The binder covered a patch of loops on a pentapeptide repeat-containing protein from Oscillatoriales, a surface where aromatic and aliphatic side chains lie among lysines and exposed backbone. Nothing was measured: every structure and outcome below came from computational prediction.

Target sequence: MKPPETSANSILMSPRELLDRYAAGKRGFIGVNLQCADLRGAVLKDILLWQANLKSANLSGADLSNAHLFANLIQTNLSGADLSSAKLIYADLRKADLTRAKLFKTNLKGADLRGADLRGAKLIYTNLDGANLKGANLKGVILFAVNLNQANLVGTDLSETTLIKTDTRYTILSESEENQDIKY

Starting binder: PTELEKLIEELAEEVEEAEEGEDVLEVLRNLIRMLRATAKDPAGREERVKALRELIKKFKEFKKNPTEKTSQEVLDAGEDVYEEIMKVIKANQ

Computed backbone of the complex, before any changes:
Amino acid sequence: MKPPETSANSILMSPRELLDRYAAGKRGFIGVNLQCADLRGAVLKDILLWQANLKSANLSGADLSNAHLFANLIQTNLSGADLSSAKLIYADLRKADLTRAKLFKTNLKGADLRGADLRGAKLIYTNLDGANLKGANLKGVILFAVNLNQANLVGTDLSETTLIKTDTRYTILSESEENQDIKY
Amino acid sequence: PTELEKLIEELAEEVEEAEEGEDVLEVLRNLIRMLRATAKDPAGREERVKALRELIKKFKEFKKNPTEKTSQEVLDAGEDVYEEIMKVIKANQ
């Protein structure tokens, strides 16, 4: 039923090939397969990774400022990464490590962050409209002027989270809303 | 053909004619594939039309004057198109 080929069979790009092409000035890496890639500390500002596969890649400490990451980022290590002004709309970030990430002006609208670890991350002017953060860990997060409209934060730990100029009136916060029979 | 289908083919023609901006062209070719794949779905069609008109406008401006600024304007308009496509895709899941 499914197409017989996977992206791994058609296109697999090594970290070295990615970095060489990036150093040569290329910014468009559409649909590339970077699953499990070691890109720790890589300088990848302005990179266009539309529909890339970055599942389980290690981008800890990477400079991804202004990057387009409309991508599969399941279980990706983004700890300490600079995602300032990056665009991750509808990105799949389930179980991603975003600890200590810089999320200044980052667009995460509609992103799937279920089970993601955001401890110590800085979310400043961050757009989380419609994002799914169910079960995410927000301990130590600073939320300044963050758009949480329609975001699902059921099961998040906000106990050491600082919220400044951040409206939660339209945010899903309670398991009771999740437990209503008619809502399932 | 629908207005959306007409605009998709207009963008495809504009992209095929372009001689500069390969990174931008790769993004636009991706969007054209996604637009074609969702073109028959009536949900959100007007929103896709609106976003696509703006993208075509910005791309024509880019072709006349390919700068970092006009390139970024195309990418911003492309993000709006991508968002409307993803709304359609998510609605069908």
């Amino acid at each position: 039923m499914k197409p017989p080929e996977t992206s791994a069979n058609s296109i697999l790009m090594s970290p070295r090939e990615l970095l060489d092409r990036y150093a040569a000035g290329k910014r468009g890496f559409i649909g590339v397969n970077l699953q499990c890639a070691d890109l720790r500390g890589a300088v990848l500002k302005d990179i266009l990774l539309w529909q890339a596969n970055l599942k389980s890649a290690n981008l800890s400490g990477a400079d991804l400022s202004n990057a387009h990451l409309f991508a599969n980022l399941i279980q990706t290590n983004l700890s300490g990464a600079d995602l300032s002004s990056a665009k991750l709309i509808y990105a799949d970030l389930r179980k991603a490590d975003l600890t200590r990430a810089k999320l200044f002006k980052t667009n995460l609208k509609g992103a799937d962050l279920r089970g993601a670890d955001l401890r110590g991350a800085k979310l400043i002017y961050t757009n989380l409209d419609g994002a799914n953060l169910k079960g995410a860990n927000l301990k130590g997060v600073i939320l300044f002027a963050v758009n949480l409209n329609q975001a699902n934060l059921v099961g998040t730990d906000l106990s050491e989270t600082t919220l400044i100029k951040t409206d939660t009136r339209y945010t899903i916060l309670s398991e009771s809303e999740e437990n209503q029979d008619i809502k399932y | 053909p629908t207005e959306l289908e007409k605009l998709i083919e207009e963008l495809a023609e504009e992209v095929e004619e372009a001689e500069e901006g390969e990174d931008v062209l790769e993004v636009l070719r991706n969007l054209i594939r996604m637009l074609r794949a969702t073109a028959k779905d009536p949900a959100g069609r007007e929103e896709r039309v609106k976003a696509l008109r703006e993208l075509i406008k910005k791309f024509k401006e880019f072709k006349k004057n390919p700068t970092e600024k006009t390139s970024q304007e195309v990418l911003d308009a492309g993000e709006d198109v991508y968002e409307e496509i993803m709304k359609v895709i998510k609605a069908n899941q």

The starting binder met this surface with helices 2 and 4. Helix 2 lay along target residues K26, R27, G28, I30, W50 and Q51. Helix 4 also touched W50 and spanned the target's L48, H68, F70, K87, I89, Y90, N107 and K109. All substitutions were made in the binder.

## Round 1: positions 34, 82 and 83

The M34→S, Y82→M, E83→Q variant showed much poorer predicted binding and was dropped. Originally, M34 had rested against target Q51, Y82 against target W50, F70 and I89, and E83 had formed a salt bridge with target K109. The variant could not be placed reliably. Losing an aromatic ring, a charge and some bulk together could explain this, but the blame could not be divided.

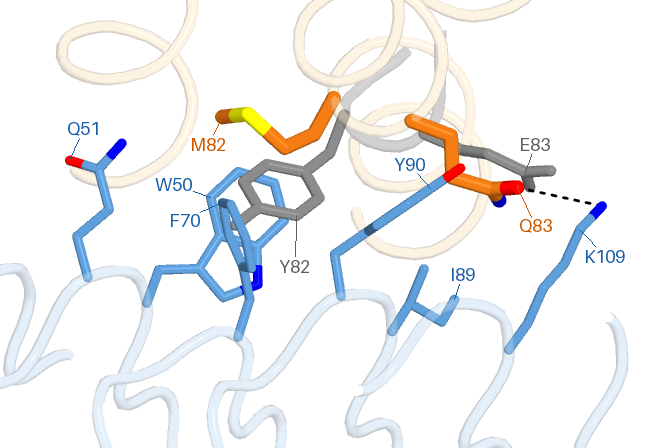
Y82→M and E83→Q, with old side chains in gray, new ones in orange, and target residues including W50, F70, I89 and K109 in blue. The close-ups each come from a single predicted structure, whose polar contacts are dashed; the discussion ignores those that don't recur across predictions.

## Round 2: position 79

E79→T: a far worse predicted binder, also discarded. On helix 4, E79 had lain against target F70, K87 and I89, forming a salt bridge with K87 and a hydrogen bond with N107. The variant adopted a different pose, with T79 touching target G28 and I30 and hydrogen bonding to the I30 backbone. Threonine is short and uncharged, so glutamate's reach and charge probably helped hold the original arrangement.

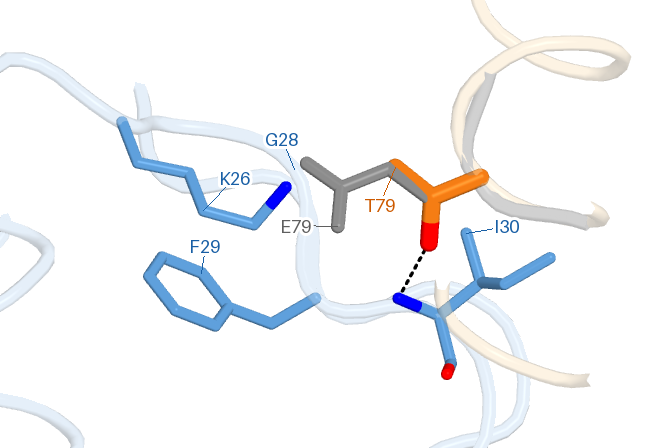
E79→T near target G28 and I30, with the old binder laid onto the new pose.

## Round 3: position 72

Introducing Q72→W raised predicted binding, making this the best design so far. Q72, on helix 4, had only grazed target K87, whereas the tryptophan lay against target D46, L48 and H68. Binder T38 also gained contact with target M1, and binder I89 with target P3 and P4. The broad ring plausibly covered more surface, although those distant contacts may have contributed.

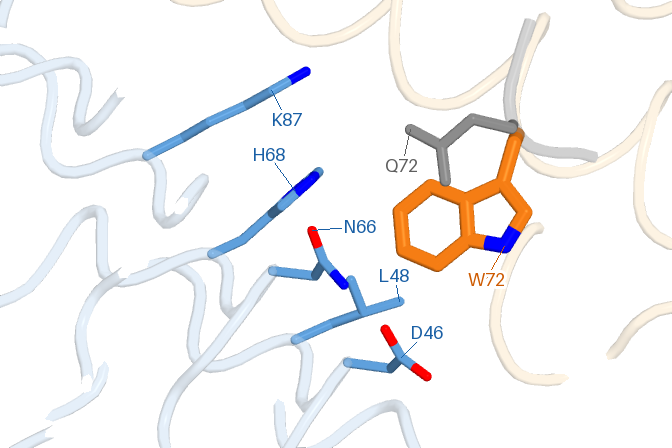
Q72→W beside target D46, L48, H68 and K87.

## Round 4: positions 24, 26 and 79

With the best design so far as the baseline, V24→I, E26→Q and E79→T sharply lowered predicted affinity and were not kept. Position 24 had no lasting contact either way. Binder positions 26 and 79 lost their salt bridges to target K26 and K87 and found no steady replacements. The pose shifted, pulling binder W72 off target D46 and L48, and binder T38 off target M1. Given round 2, E79→T was the likeliest cause.

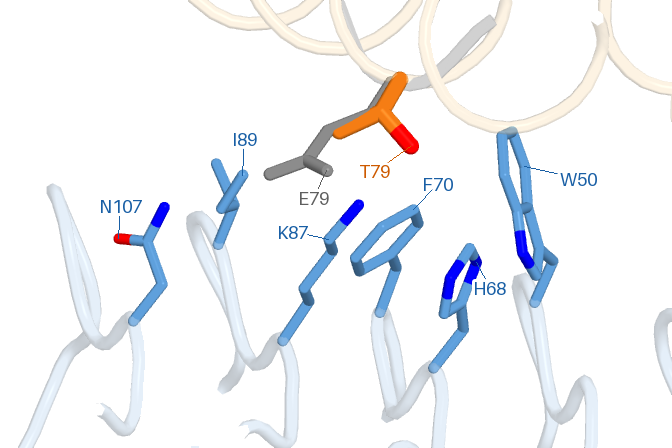
E79→T with target F70, K87, I89 and N107.

## Round 5: positions 26, 30 and 78

The E26→Q, N30→L, G78→A variant showed better predicted binding and became the best design so far. On helix 2, Q26 traded the salt bridge with target K26 for contact with target I30. Binder N30 had touched only target I30, while leucine also reached W50 and Q51. On helix 4, alanine settled against target W50, which glycine had merely brushed.

More nonpolar cover around I30 and W50 was a reasonable explanation, though no substitution was isolated. The gain came despite lost contacts between binder D23, T38 and W72 and target K26, M1 and D46, respectively.

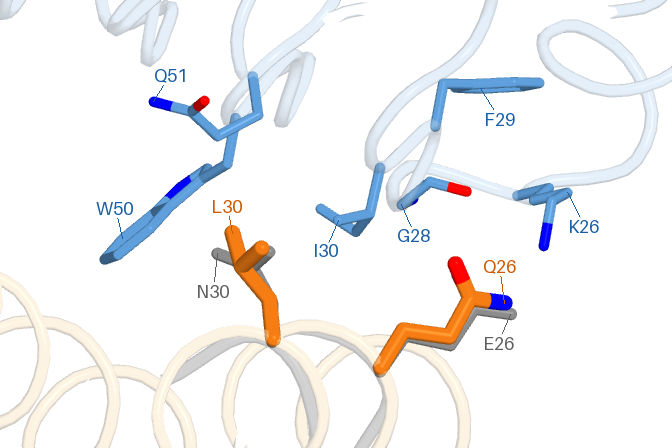
N30→L and E26→Q near target K26, I30, W50 and Q51.

## Round 6: positions 38, 78 and 79

T38→K, A78→E and E79→L: a much worse predicted binder, set aside with no dependable pose. T38 had no steady contact by then, but A78 had sat against target W50 and E79 had paired with target K87. The substitutions put a charge where a methyl group had met an aromatic ring and removed one that complemented a lysine. Either could have hurt.

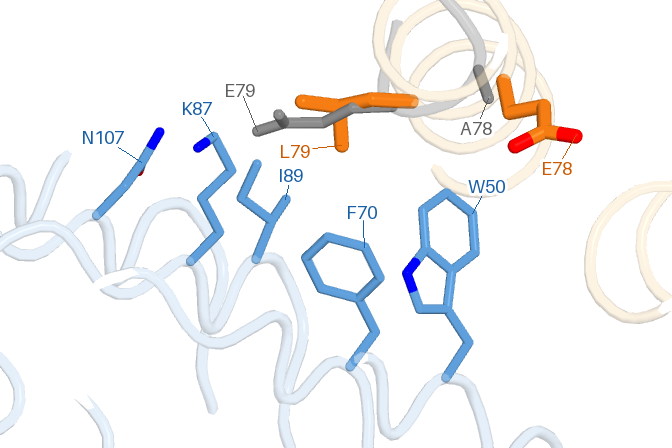
E79→L and A78→E with target W50, F70, K87 and I89.

## Round 7: positions 23, 27 and 79

Introducing D23→E, V27→W and E79→I greatly lowered predicted binding, and the variant was dropped. D23 had hydrogen bonded to the backbone of target R27 and G28, and V27 had fitted against target I30 and W50. No reliable pose emerged. A longer acid might have missed the backbone and tryptophan might have crowded the site, but losing E79's salt bridge could have sufficed.

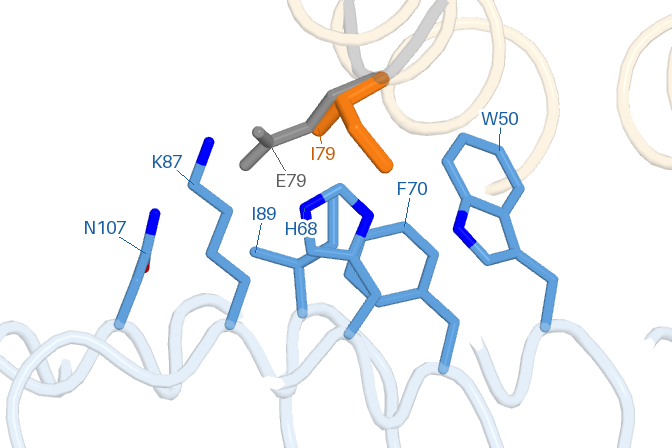
E79→I near target F70, K87 and I89, with the variant laid onto the earlier design's pose.

## Round 8: positions 1, 12 and 72

Against the best design so far, P1→M, A12→K and W72→E raised predicted affinity, and all were carried forward. None of these positions, in the opening loop, helix 1 and helix 4, held a steady target contact before or after, so contacts did not explain the gain. W72 had already lost its hold on the target, and evidently was no longer required.

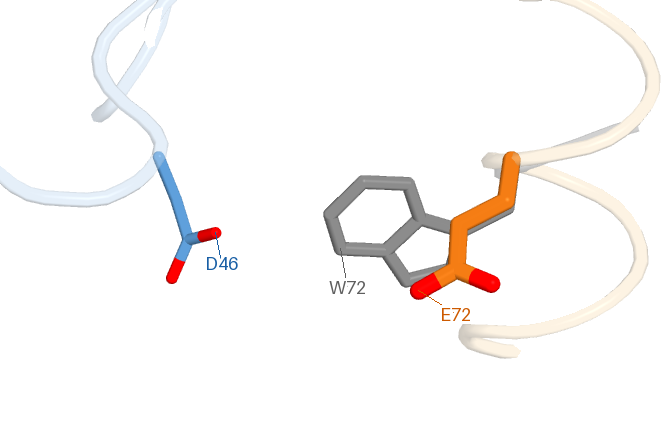
W72→E with target D46.

## Round 9: position 90

The K90→H variant showed essentially unchanged predicted binding, so lysine stayed. Both side chains, late in helix 4, rested against target Y90. A lysine's carbon chain and a histidine's ring can each lie on a tyrosine, which may explain the tolerance.

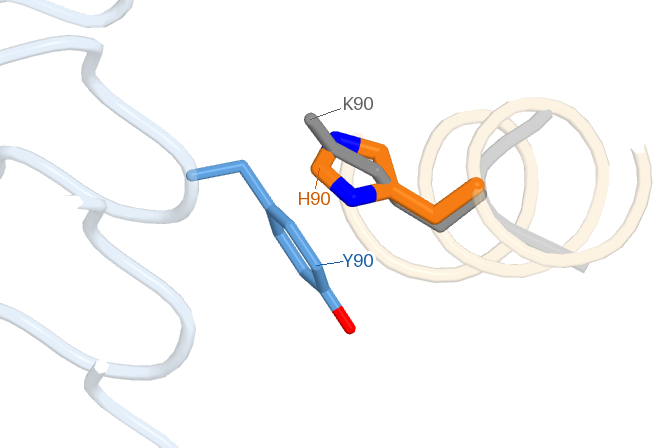
K90→H beside target Y90.

## Round 10: positions 23, 76 and 78

D23→M, D76→Q and A78→V: a far worse binder in the prediction, and not retained. In the best design so far, D23 again had a salt bridge with target K26 alongside its backbone hydrogen bonds, and D76 paired with target K87. The variant, which had no trustworthy pose, neutralized both acids and added a branched side chain where alanine had met target W50. Their separate costs remained unknown.

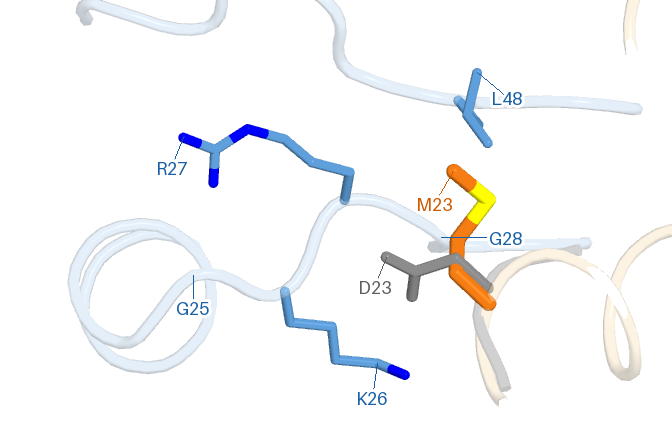
D23→M near target K26, R27 and G28, with the variant laid onto the earlier design's pose.

## Round 11: positions 23, 37 and 89

Introducing D23→L, A37→M and I89→M lowered predicted binding severely, and they were discarded. L23 touched target L48 in place of aspartate's polar contacts with target K26, R27 and G28, and binder L75 lost target H68. Position 37 gave up only a glancing contact with target M1, while position 89 had no steady contact either way. That pointed to D23→L, since leucine's side chain cannot hydrogen bond, though it was not tested alone.

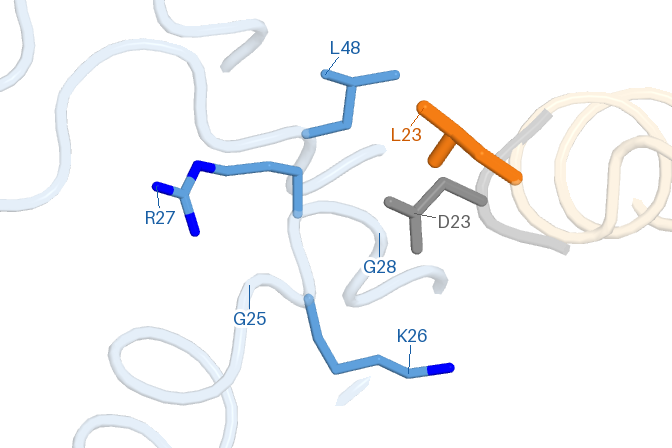
D23→L with target K26, R27, G28 and L48.

## Round 12: position 78

Relative to the best design so far, A78→G kept predicted affinity about at baseline, and alanine remained. Removing the methyl group left only a faint contact with target W50, at little apparent cost. This suggested that the gain in round 5 owed more to positions 26 or 30.

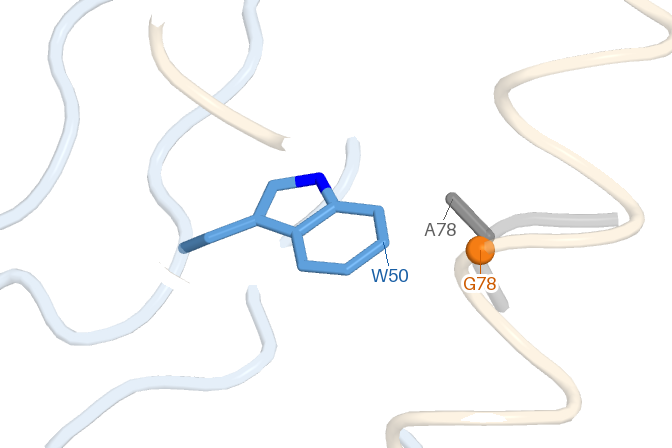
A78→G beside target W50.

## Round 13: positions 26, 34 and 79

The Q26→G, M34→E, E79→Y variant showed much poorer predicted binding and was dropped without a credible pose. Q26 had lain against target I30, while M34 by then only skimmed target P4. Glycine removed a contacting side chain and could have loosened helix 2. Tyrosine offered a ring to target F70 and I89 but no charge for K87, like every other replacement tried for E79.

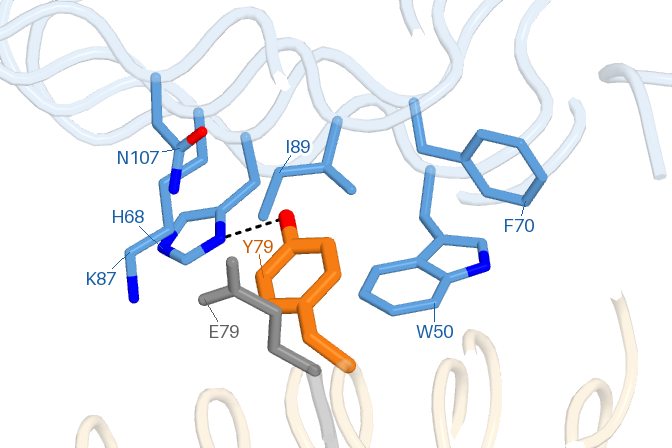
E79→Y with target F70, K87, I89 and N107.

## Round 14: positions 33, 37 and 86

R33→S, A37→K and M86→L: a worse predicted binder, so none was kept. Position 33 had no lasting contact in either form, position 37 lost its marginal touch on target M1, and leucine lay against target Y90 as methionine had. These small differences did not clearly account for the decline.

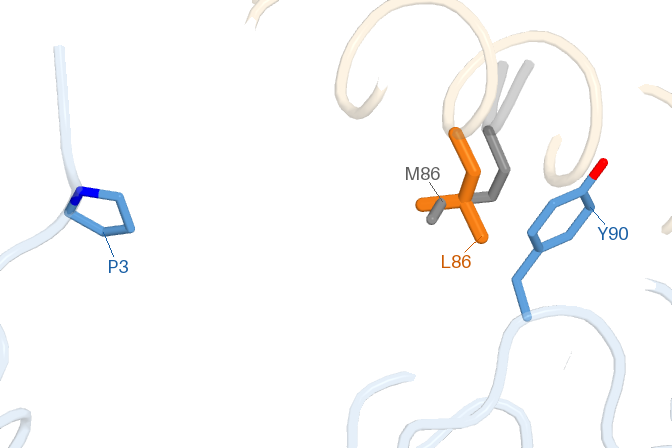
M86→L with target P3 and Y90.

## Round 15: positions 78, 82 and 86

Introducing A78→W, Y82→V and M86→Y cut predicted binding heavily, and the variant was rejected. Y82 had covered target W50, F70 and I89 and by then also hydrogen bonded to Q51, a combination valine was unlikely to reproduce. Large rings at positions 78 and 86 might also have crowded target W50 and Y90. With no reliable pose, these remained conjectures.

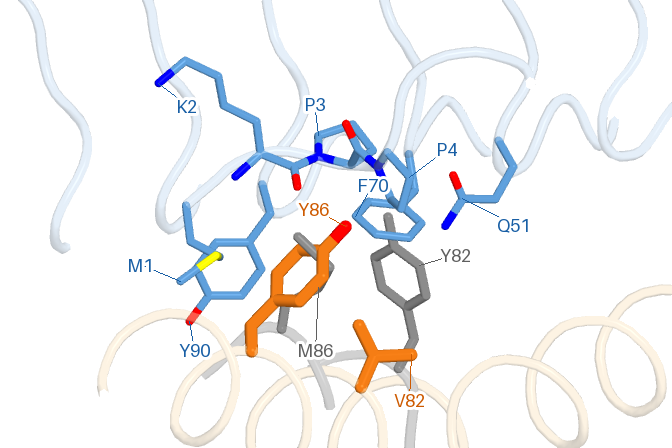
M86→Y and Y82→V near target Q51, F70 and Y90.

## Round 16: position 26

Measured against the best design so far in the model, Q26→V lowered predicted affinity and was not kept. Both residues touched target I30, so the contacts left the loss unexplained. Valine's lower helix propensity or shorter, nonpolar side chain may have mattered.

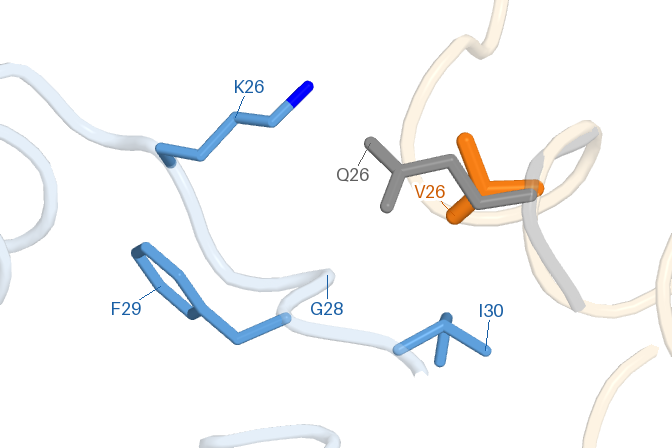
Q26→V near target K26, G28 and I30.

## The resulting design and what the target favored

The best design overall came from round 8. It differed from the start by P1→M, A12→K, E26→Q, N30→L, Q72→E and G78→A, and had far better predicted binding with a confidently modelled interface.

Final binder: MTELEKLIEELKEEVEEAEEGEDVLQVLRLLIRMLRATAKDPAGREERVKALRELIKKFKEFKKNPTEKTSEEVLDAAEDVYEEIMKVIKANQ

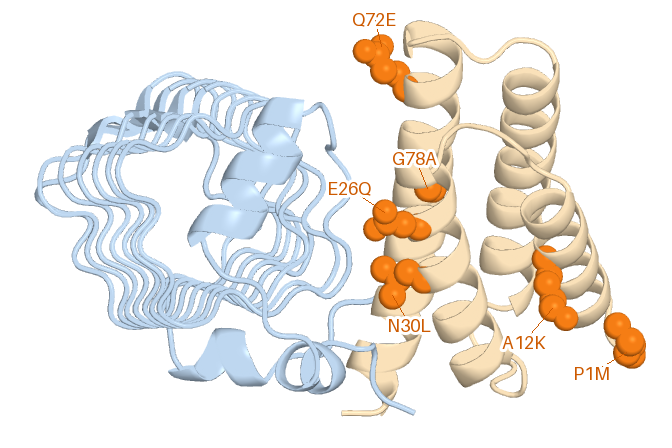
The whole final complex, with the target pale blue, the binder pale orange and side chains that differ from the start as orange spheres.

The predictions favored nonpolar cover over target I30 and W50, supplied by binder V27, L30 and L31, with the ring of Y82 spanning target W50, F70 and I89. Binder L75 covered target L48 and H68, while M86 and K90 met target Y90, where histidine served about as well as lysine. Glutamine beat valine at position 26, and either alanine or glycine suited position 78.

Around that center, the predictions favored acids facing the target's lysines. The clearest case was binder E79 against target K87, the only one of these acids whose replacement alone was shown to be costly. D23 against target K26 and the R27 and G28 backbone, D76 against K87, and E83 against K109 were supported only by contacts and combined substitutions. On that same weaker evidence, the predictions argued against removing those acids, replacing Y82 with a smaller nonaromatic residue, or putting larger side chains at positions 27 and 78 beside target W50.